Edits to a minibinder against mitochondrial thioredoxin

The target was mitochondrial thioredoxin: MAQRLLLRRFLASVTSRKLPQGGWAPLTSKALQTPQCSPGGPARTVFTTRVCSTSFNIQDGPDFQDRVVNSETPVVVDFHAQWCGPCKILGPRLEKMVAKQRGKVVMAKVDIDDHTDLAIEYEVSAVPTVLAIKNGDVVDKFVGIKDEDQLEAFLKKLIG

The starting design was a 64-residue minibinder: GLARLRALKREYIKLVRRYFDALQALERDGEDSPANIAMVHRYFDPRIREAVRRIHAEARRLAQ

The two are predicted to dock like this:
Amino acid sequence: MAQRLLLRRFLASVTSRKLPQGGWAPLTSKALQTPQCSPGGPARTVFTTRVCSTSFNIQDGPDFQDRVVNSETPVVVDFHAQWCGPCKILGPRLEKMVAKQRGKVVMAKVDIDDHTDLAIEYEVSAVPTVLAIKNGDVVDKFVGIKDEDQLEAFLKKLIG
Amino acid sequence: GLARLRALKREYIKLVRRYFDALQALERDGEDSPANIAMVHRYFDPRIREAVRRIHAEARRLAQ
């Protein structure tokens, strides 16, 4: 009896692996509004000067291509959603840990409701999911909330 | 065309959210054993893959 009630609630949502690379892969039109910090020093642009920000929200596919796929700095990508309570804990925690790395890694935040195509492309079907991307390749991944020690280990492994 | 693609993406997100809710319910009720988590995954995995397949098929149709 109790197992069947849990099963009914259980049947309310799930996720799993997927194929990257659809016919709608992001392409041109880079986002120049938010520059990425250089690891070797401060970065700025002529458009809008920003203090070196180690975290940023992805605006569209070209923004992701430019700031994540083509990044010379390792990127952690935080896939999240507004209805995901644990995402609201992990996001700020990861952002803090990334900031401590002084530009050796940057954080891209992707709302899966706004960027469903990216979630599908990277086979992200659970939130929160964090991908580690280096030289355009996914080199590590975790799902769910992590504490600061676990996040530190994750980032140190990515940085090398 | 585009309206249908958006609707299919919404269905995908609904499935992802349902999966999230199911896992949260297991954790909340202390029923988050590996076996139960695997059962939740086994239920939703094919459904989410089918949702993605439908999105890809519609995107290809619109590109023709």

All structures and binding effects described here were computed, not measured.

The first candidate, F44D, replaced a phenylalanine on the binder's second helix that lay against target F10 and V14. With this edit, engagement with the target was predicted to be severely impaired. D44 had no lasting contact and the binder sat differently, probably because a short, charged side chain could not cover those nonpolar residues.

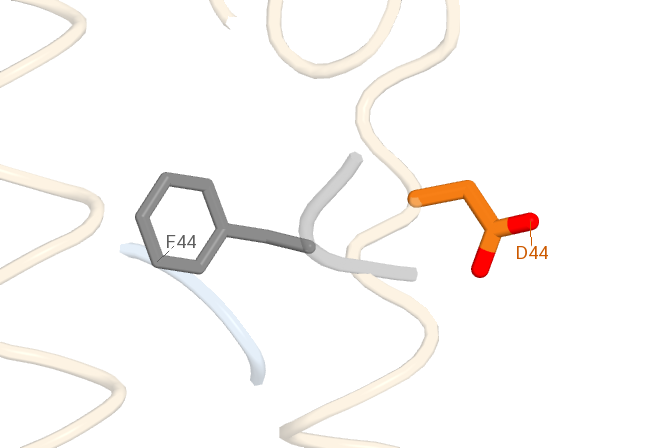
F44D, with the old side chain gray and the new one orange; target residues, blue in close-ups, are too distant to appear here. Here and below, any dashes link polar atoms that lie close in one sampled model; the text counts only contacts that most of the models share.

I48T changed a second-helix isoleucine that touched target V14 and S125. Swapping in threonine left a much weaker predicted binder. T48 only grazed S125 and the binder shifted, suggesting that the site needed a larger nonpolar side chain.

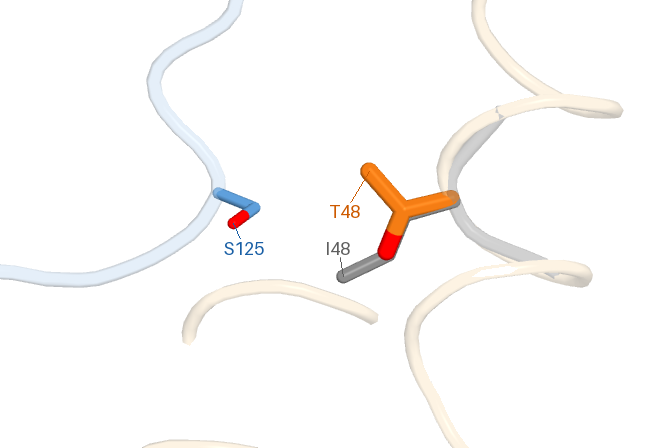
I48T beside target S125.

R17M replaced a first-helix arginine that rested on target W83. Per the model, binding moved sharply downward from the best design so far. The binder could not be placed reliably. Arginine's flat, charged end can stack on a tryptophan ring, an interaction methionine may have failed to replace.

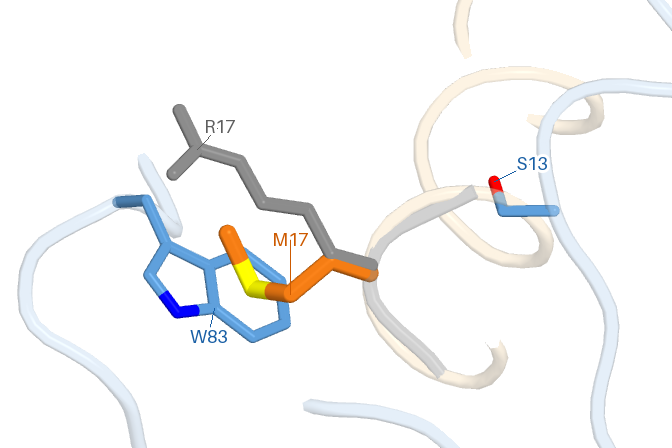
R17M overlaid on the earlier pose, with target S13 and W83.

K9H altered a first-helix lysine that touched target T116 and formed a salt bridge with D117. The edit appeared to compromise predicted binding badly. No dependable arrangement emerged, perhaps because histidine, shorter and mostly uncharged, could not maintain the bridge.

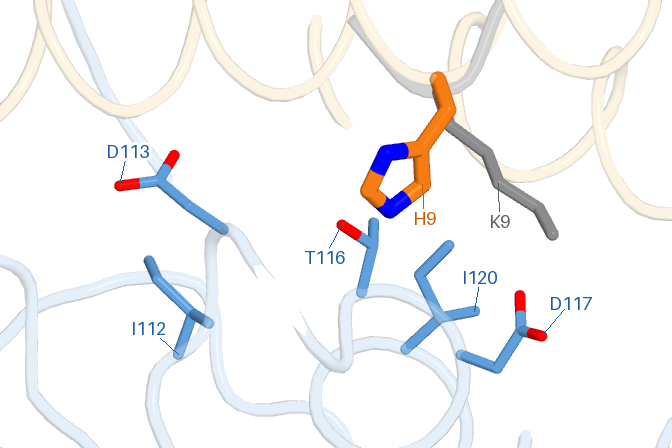
K9H overlaid on the earlier pose, near target T116 and D117.

V16M lengthened a first-helix residue that sat against target S125. This variant was predicted to bind worse. M16 reached target I112 and A126 as well as S125, but the binder moved, so the added contacts may have reflected crowding.

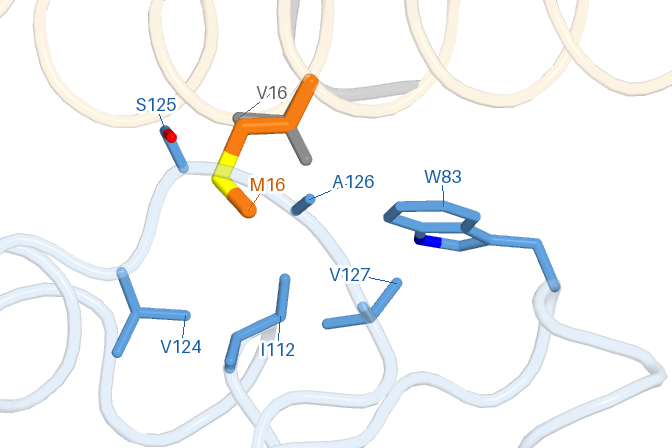
V16M among target I112, S125 and A126.

K9Y put an aromatic ring in place of the binder lysine paired with target D117. It likely made the binder far looser than the best design so far. As with histidine, the placement was uncertain, again suggesting a need for a flexible, positively charged side chain.

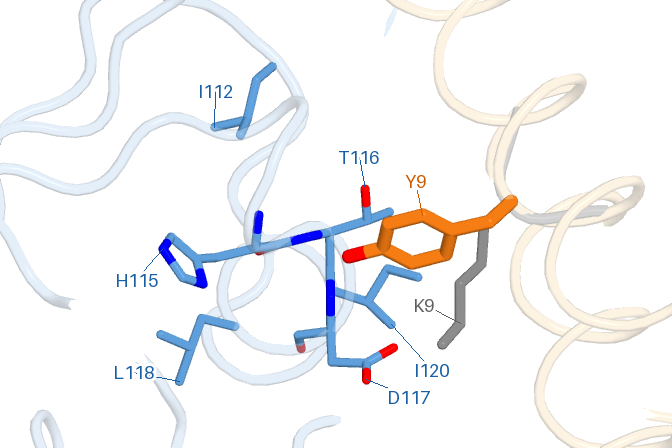
K9Y overlaid on the earlier pose, near target T116, D117 and I120.

K14N changed a first-helix lysine with no persistent target contact. With asparagine there, engagement was expected to be roughly preserved, and the edit was not kept. The binder shifted, but N14 also stayed clear of the target, which probably explained the tolerance.

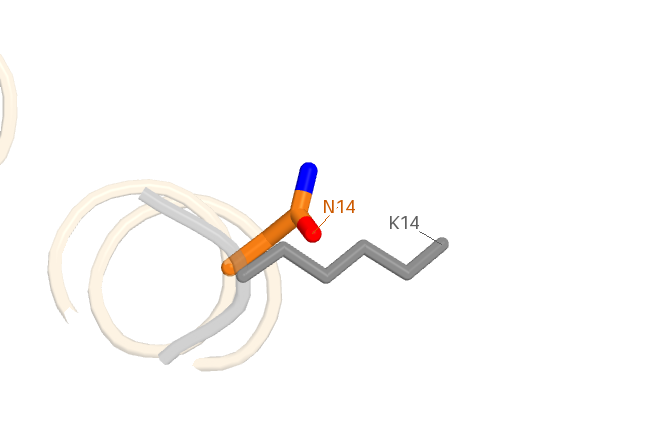
K14N, with no target residue near enough to draw.

Y19K replaced a first-helix tyrosine that leaned on target A126. Swapping in lysine gave a stronger predicted binder, which became the best design so far. In a shifted pose, K19 hydrogen-bonded to the backbone of target S125. Binder Y12 gained packing and a backbone hydrogen bond with target A119, while binder K9 lost its contact with target T116. The benefit may have come from the new bonds and the reseating together.

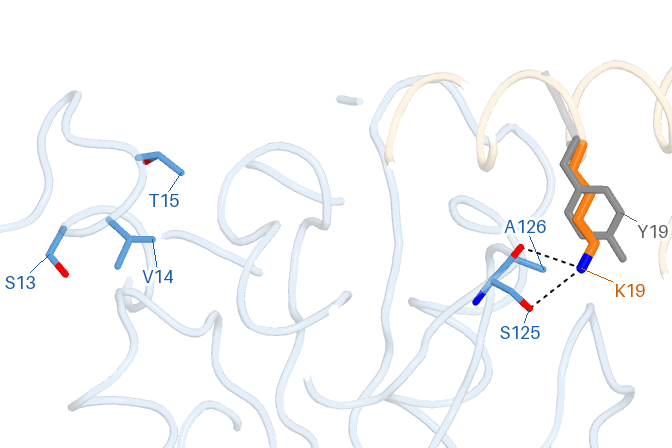
Y19K near target S125 and A126.

F20Y, made with Y19K in place, added a hydroxyl to the first-helix ring that covered target W83, C84 and P86. Modelled binding moved downward. Y20 kept those contacts and added a hydrogen bond to the backbone of target G85, so the contacts alone did not explain the loss. The accompanying shift, or the cost of taking a hydroxyl out of water, may have outweighed the bond.

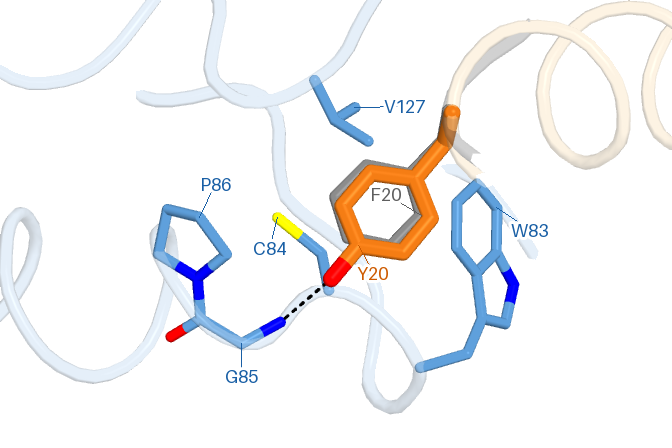
F20Y with target W83, C84, G85 and P86.

K19T shortened the binder lysine that bonded to the backbone of target S125. In the predictions, this appeared to compromise binding. T19 made no stable contact and binder Y12 lost its hold on target A119. Threonine was probably too short to reach the backbone as lysine had.

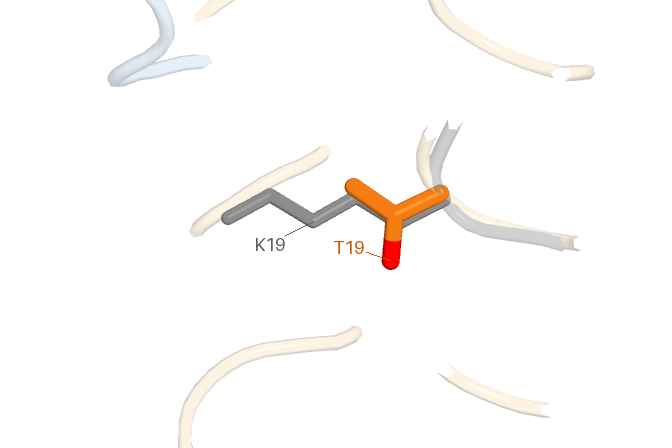
K19T, with no target residue within drawing range.

I48N put an amide at the second-helix position that rested against target S125. The variant was computed to bind worse than the best design so far. N48 only brushed S125, and binder Y12 again parted from target A119. As with threonine here, a polar group seemed a poor substitute for isoleucine's packing.

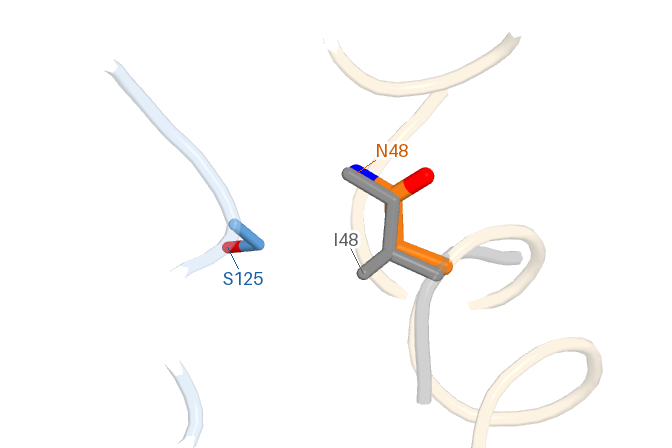
I48N next to target S125.

I48A trimmed the same isoleucine, the neighbor of target S125, to a methyl group. This likely made the binder looser. A48 no longer held the target, and binder Y12 lost target T116 and A119, although binder K9 gained packing against T116 and D117. Since alanine is nonpolar, size apparently mattered at position 48 too.

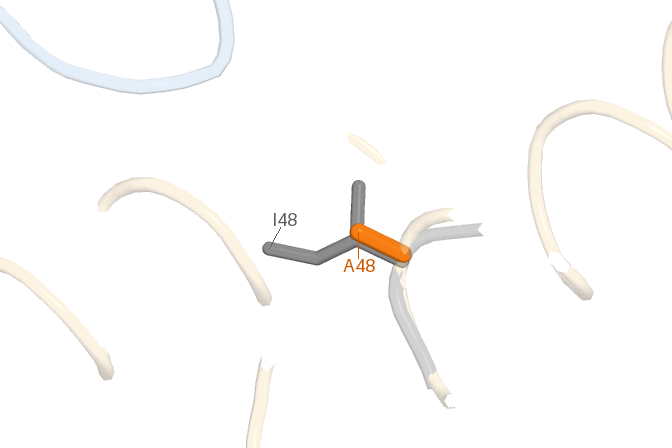
I48A, with no target residue close enough to show.

R17W placed a tryptophan where the binder's arginine met target W83. Engagement was predicted to be greatly impaired. W17 touched W83 and also the target's R17, K18, L19 and P20. The target's R17 formed a salt bridge with binder D21 but came close to the like-charged binder R28, and binder Y12 lost its hydrogen bond to target A119. Repulsion and altered seating may have added to the cost of losing the arginine.

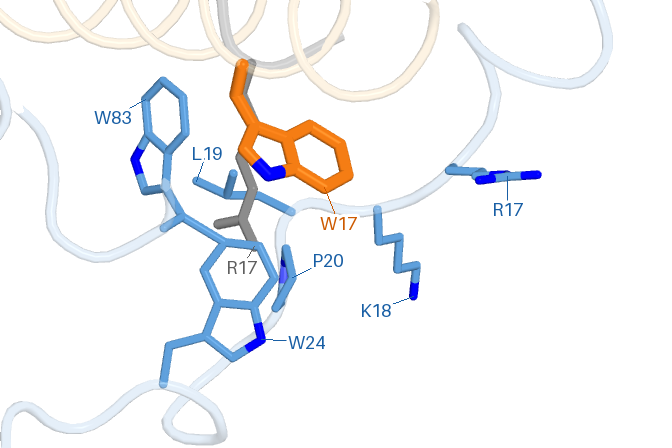
Binder edit R17W with the target's R17, K18, L19, P20 and W83.

V16S made the first-helix residue against target S125 smaller and polar. Swapping in serine left a far weaker predicted binder, with no trustworthy placement on the target. Taken with V16M, this suggested that the position suited a compact nonpolar side chain.

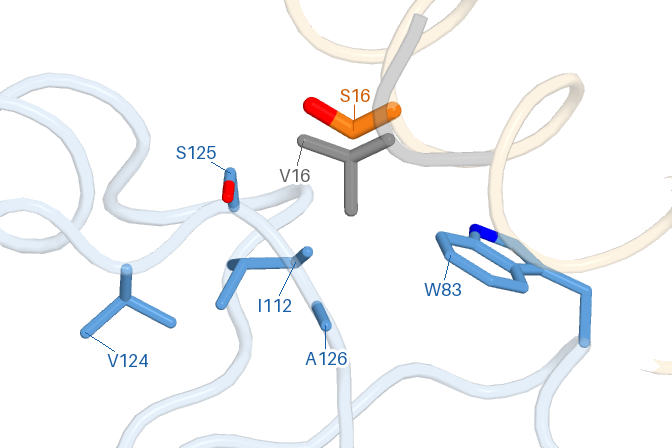
V16S near target I112, V124, S125 and A126.

Q24W enlarged a first-helix glutamine that only skimmed target P86. Per the model, binding fell relative to the best design so far. The binder shifted and W24 made just as little contact with P86, so the ring apparently added bulk without useful packing.

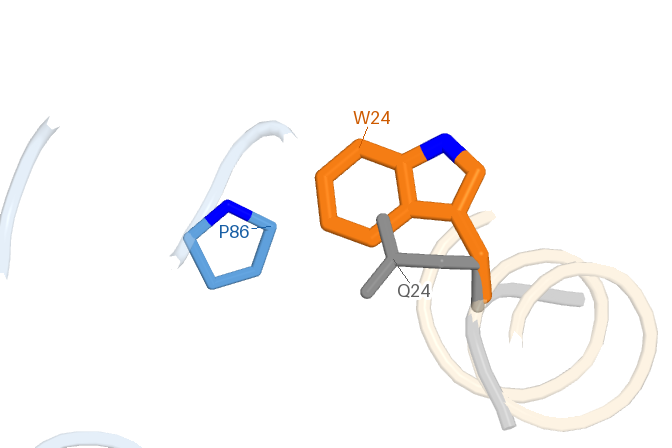
Q24W beside target P86.

R17L substituted leucine for the binder arginine lying on target W83. The edit appeared to compromise modelled binding severely. L17 still touched W83, and binder K9 and I13 gained contacts with target T116 and D113 respectively, while binder Y12 lost its hydrogen bond to target A119. With methionine and tryptophan also faring poorly, nonpolar contact seemed unable to stand in for arginine's charge and shape.

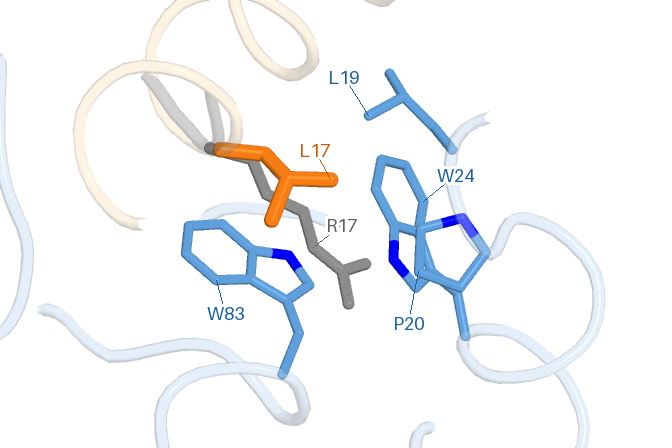
R17L with target L19, P20, W24 and W83.

K19I exchanged the binder lysine bonded to target S125 for a branched hydrocarbon. This variant was expected to bind worse. I19 found no steady partner, and binder Y12 lost its contacts with target A119. Like tyrosine and threonine, isoleucine lacks the long, flexible amine that probably suited this position.

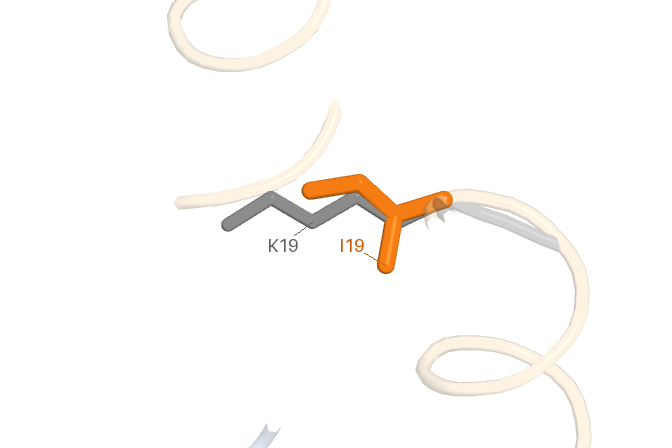
K19I, with no target residue near enough to appear.

I55V removed one carbon from a second-helix residue that touched target I120. It likely made the binder tighter, and it was carried forward with Y19K. V55 still met I120, and binder K9 regained target T116 as the pose shifted. The smaller side chain may have let the helices settle more comfortably.

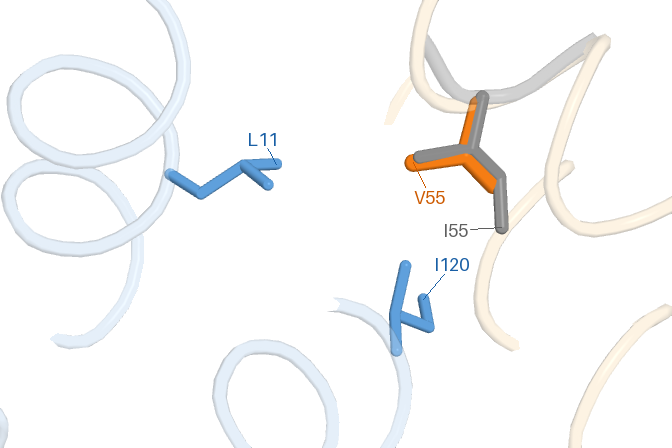
I55V with target L11 and I120.

V52I added one carbon to another second-helix residue against target I120. With this edit, engagement was predicted to be enhanced over the best design so far, and it was kept. I52 held I120 and extended to target E123, while binder H56 lost contact with I120. The longer side chain probably filled this space better.

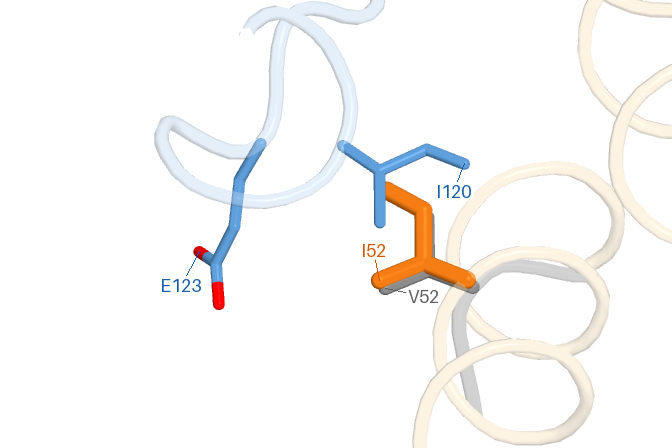
V52I with target I120 and E123.

The best design overall was Y19K+I55V+V52I, predicted to bind far better than the start through a confidently modelled interface: GLARLRALKREYIKLVRRKFDALQALERDGEDSPANIAMVHRYFDPRIREAIRRVHAEARRLAQ

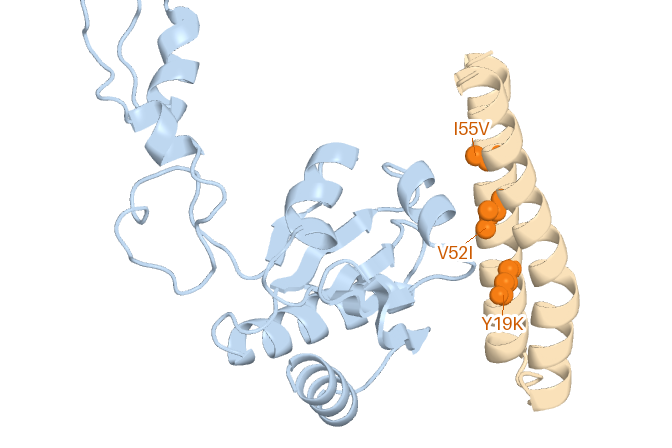
The final complex, with the target pale blue, the binder pale orange and the side chains changed by Y19K+I55V+V52I as orange spheres.

The predictions favored a first helix with K9 paired to target D117, R17 against target W83, a compact V16 against target S125, and an unsubstituted F20 ring over target W83, C84 and P86. Binder Y12 covered target T116, A119 and I120 and bonded to the V124 backbone, while binder I13 met target I112 and T116, though neither position was varied. Lysine was preferred at binder position 19, but its bond to S125 was not among the final contacts, so the reason remained uncertain.

On the second helix, the predictions favored nonpolar side chains of closely fitted size, with I48 against target S125 and with I52 and V55 around target I120. They also preferred phenylalanine to aspartate at binder position 44, although F44 was absent from the final contacts. They argued against removing the positive charges at binder positions 9, 17 and 19, making 16 or 48 smaller or polar, and enlarging 16, 20 or 24, even where the larger residue added contacts.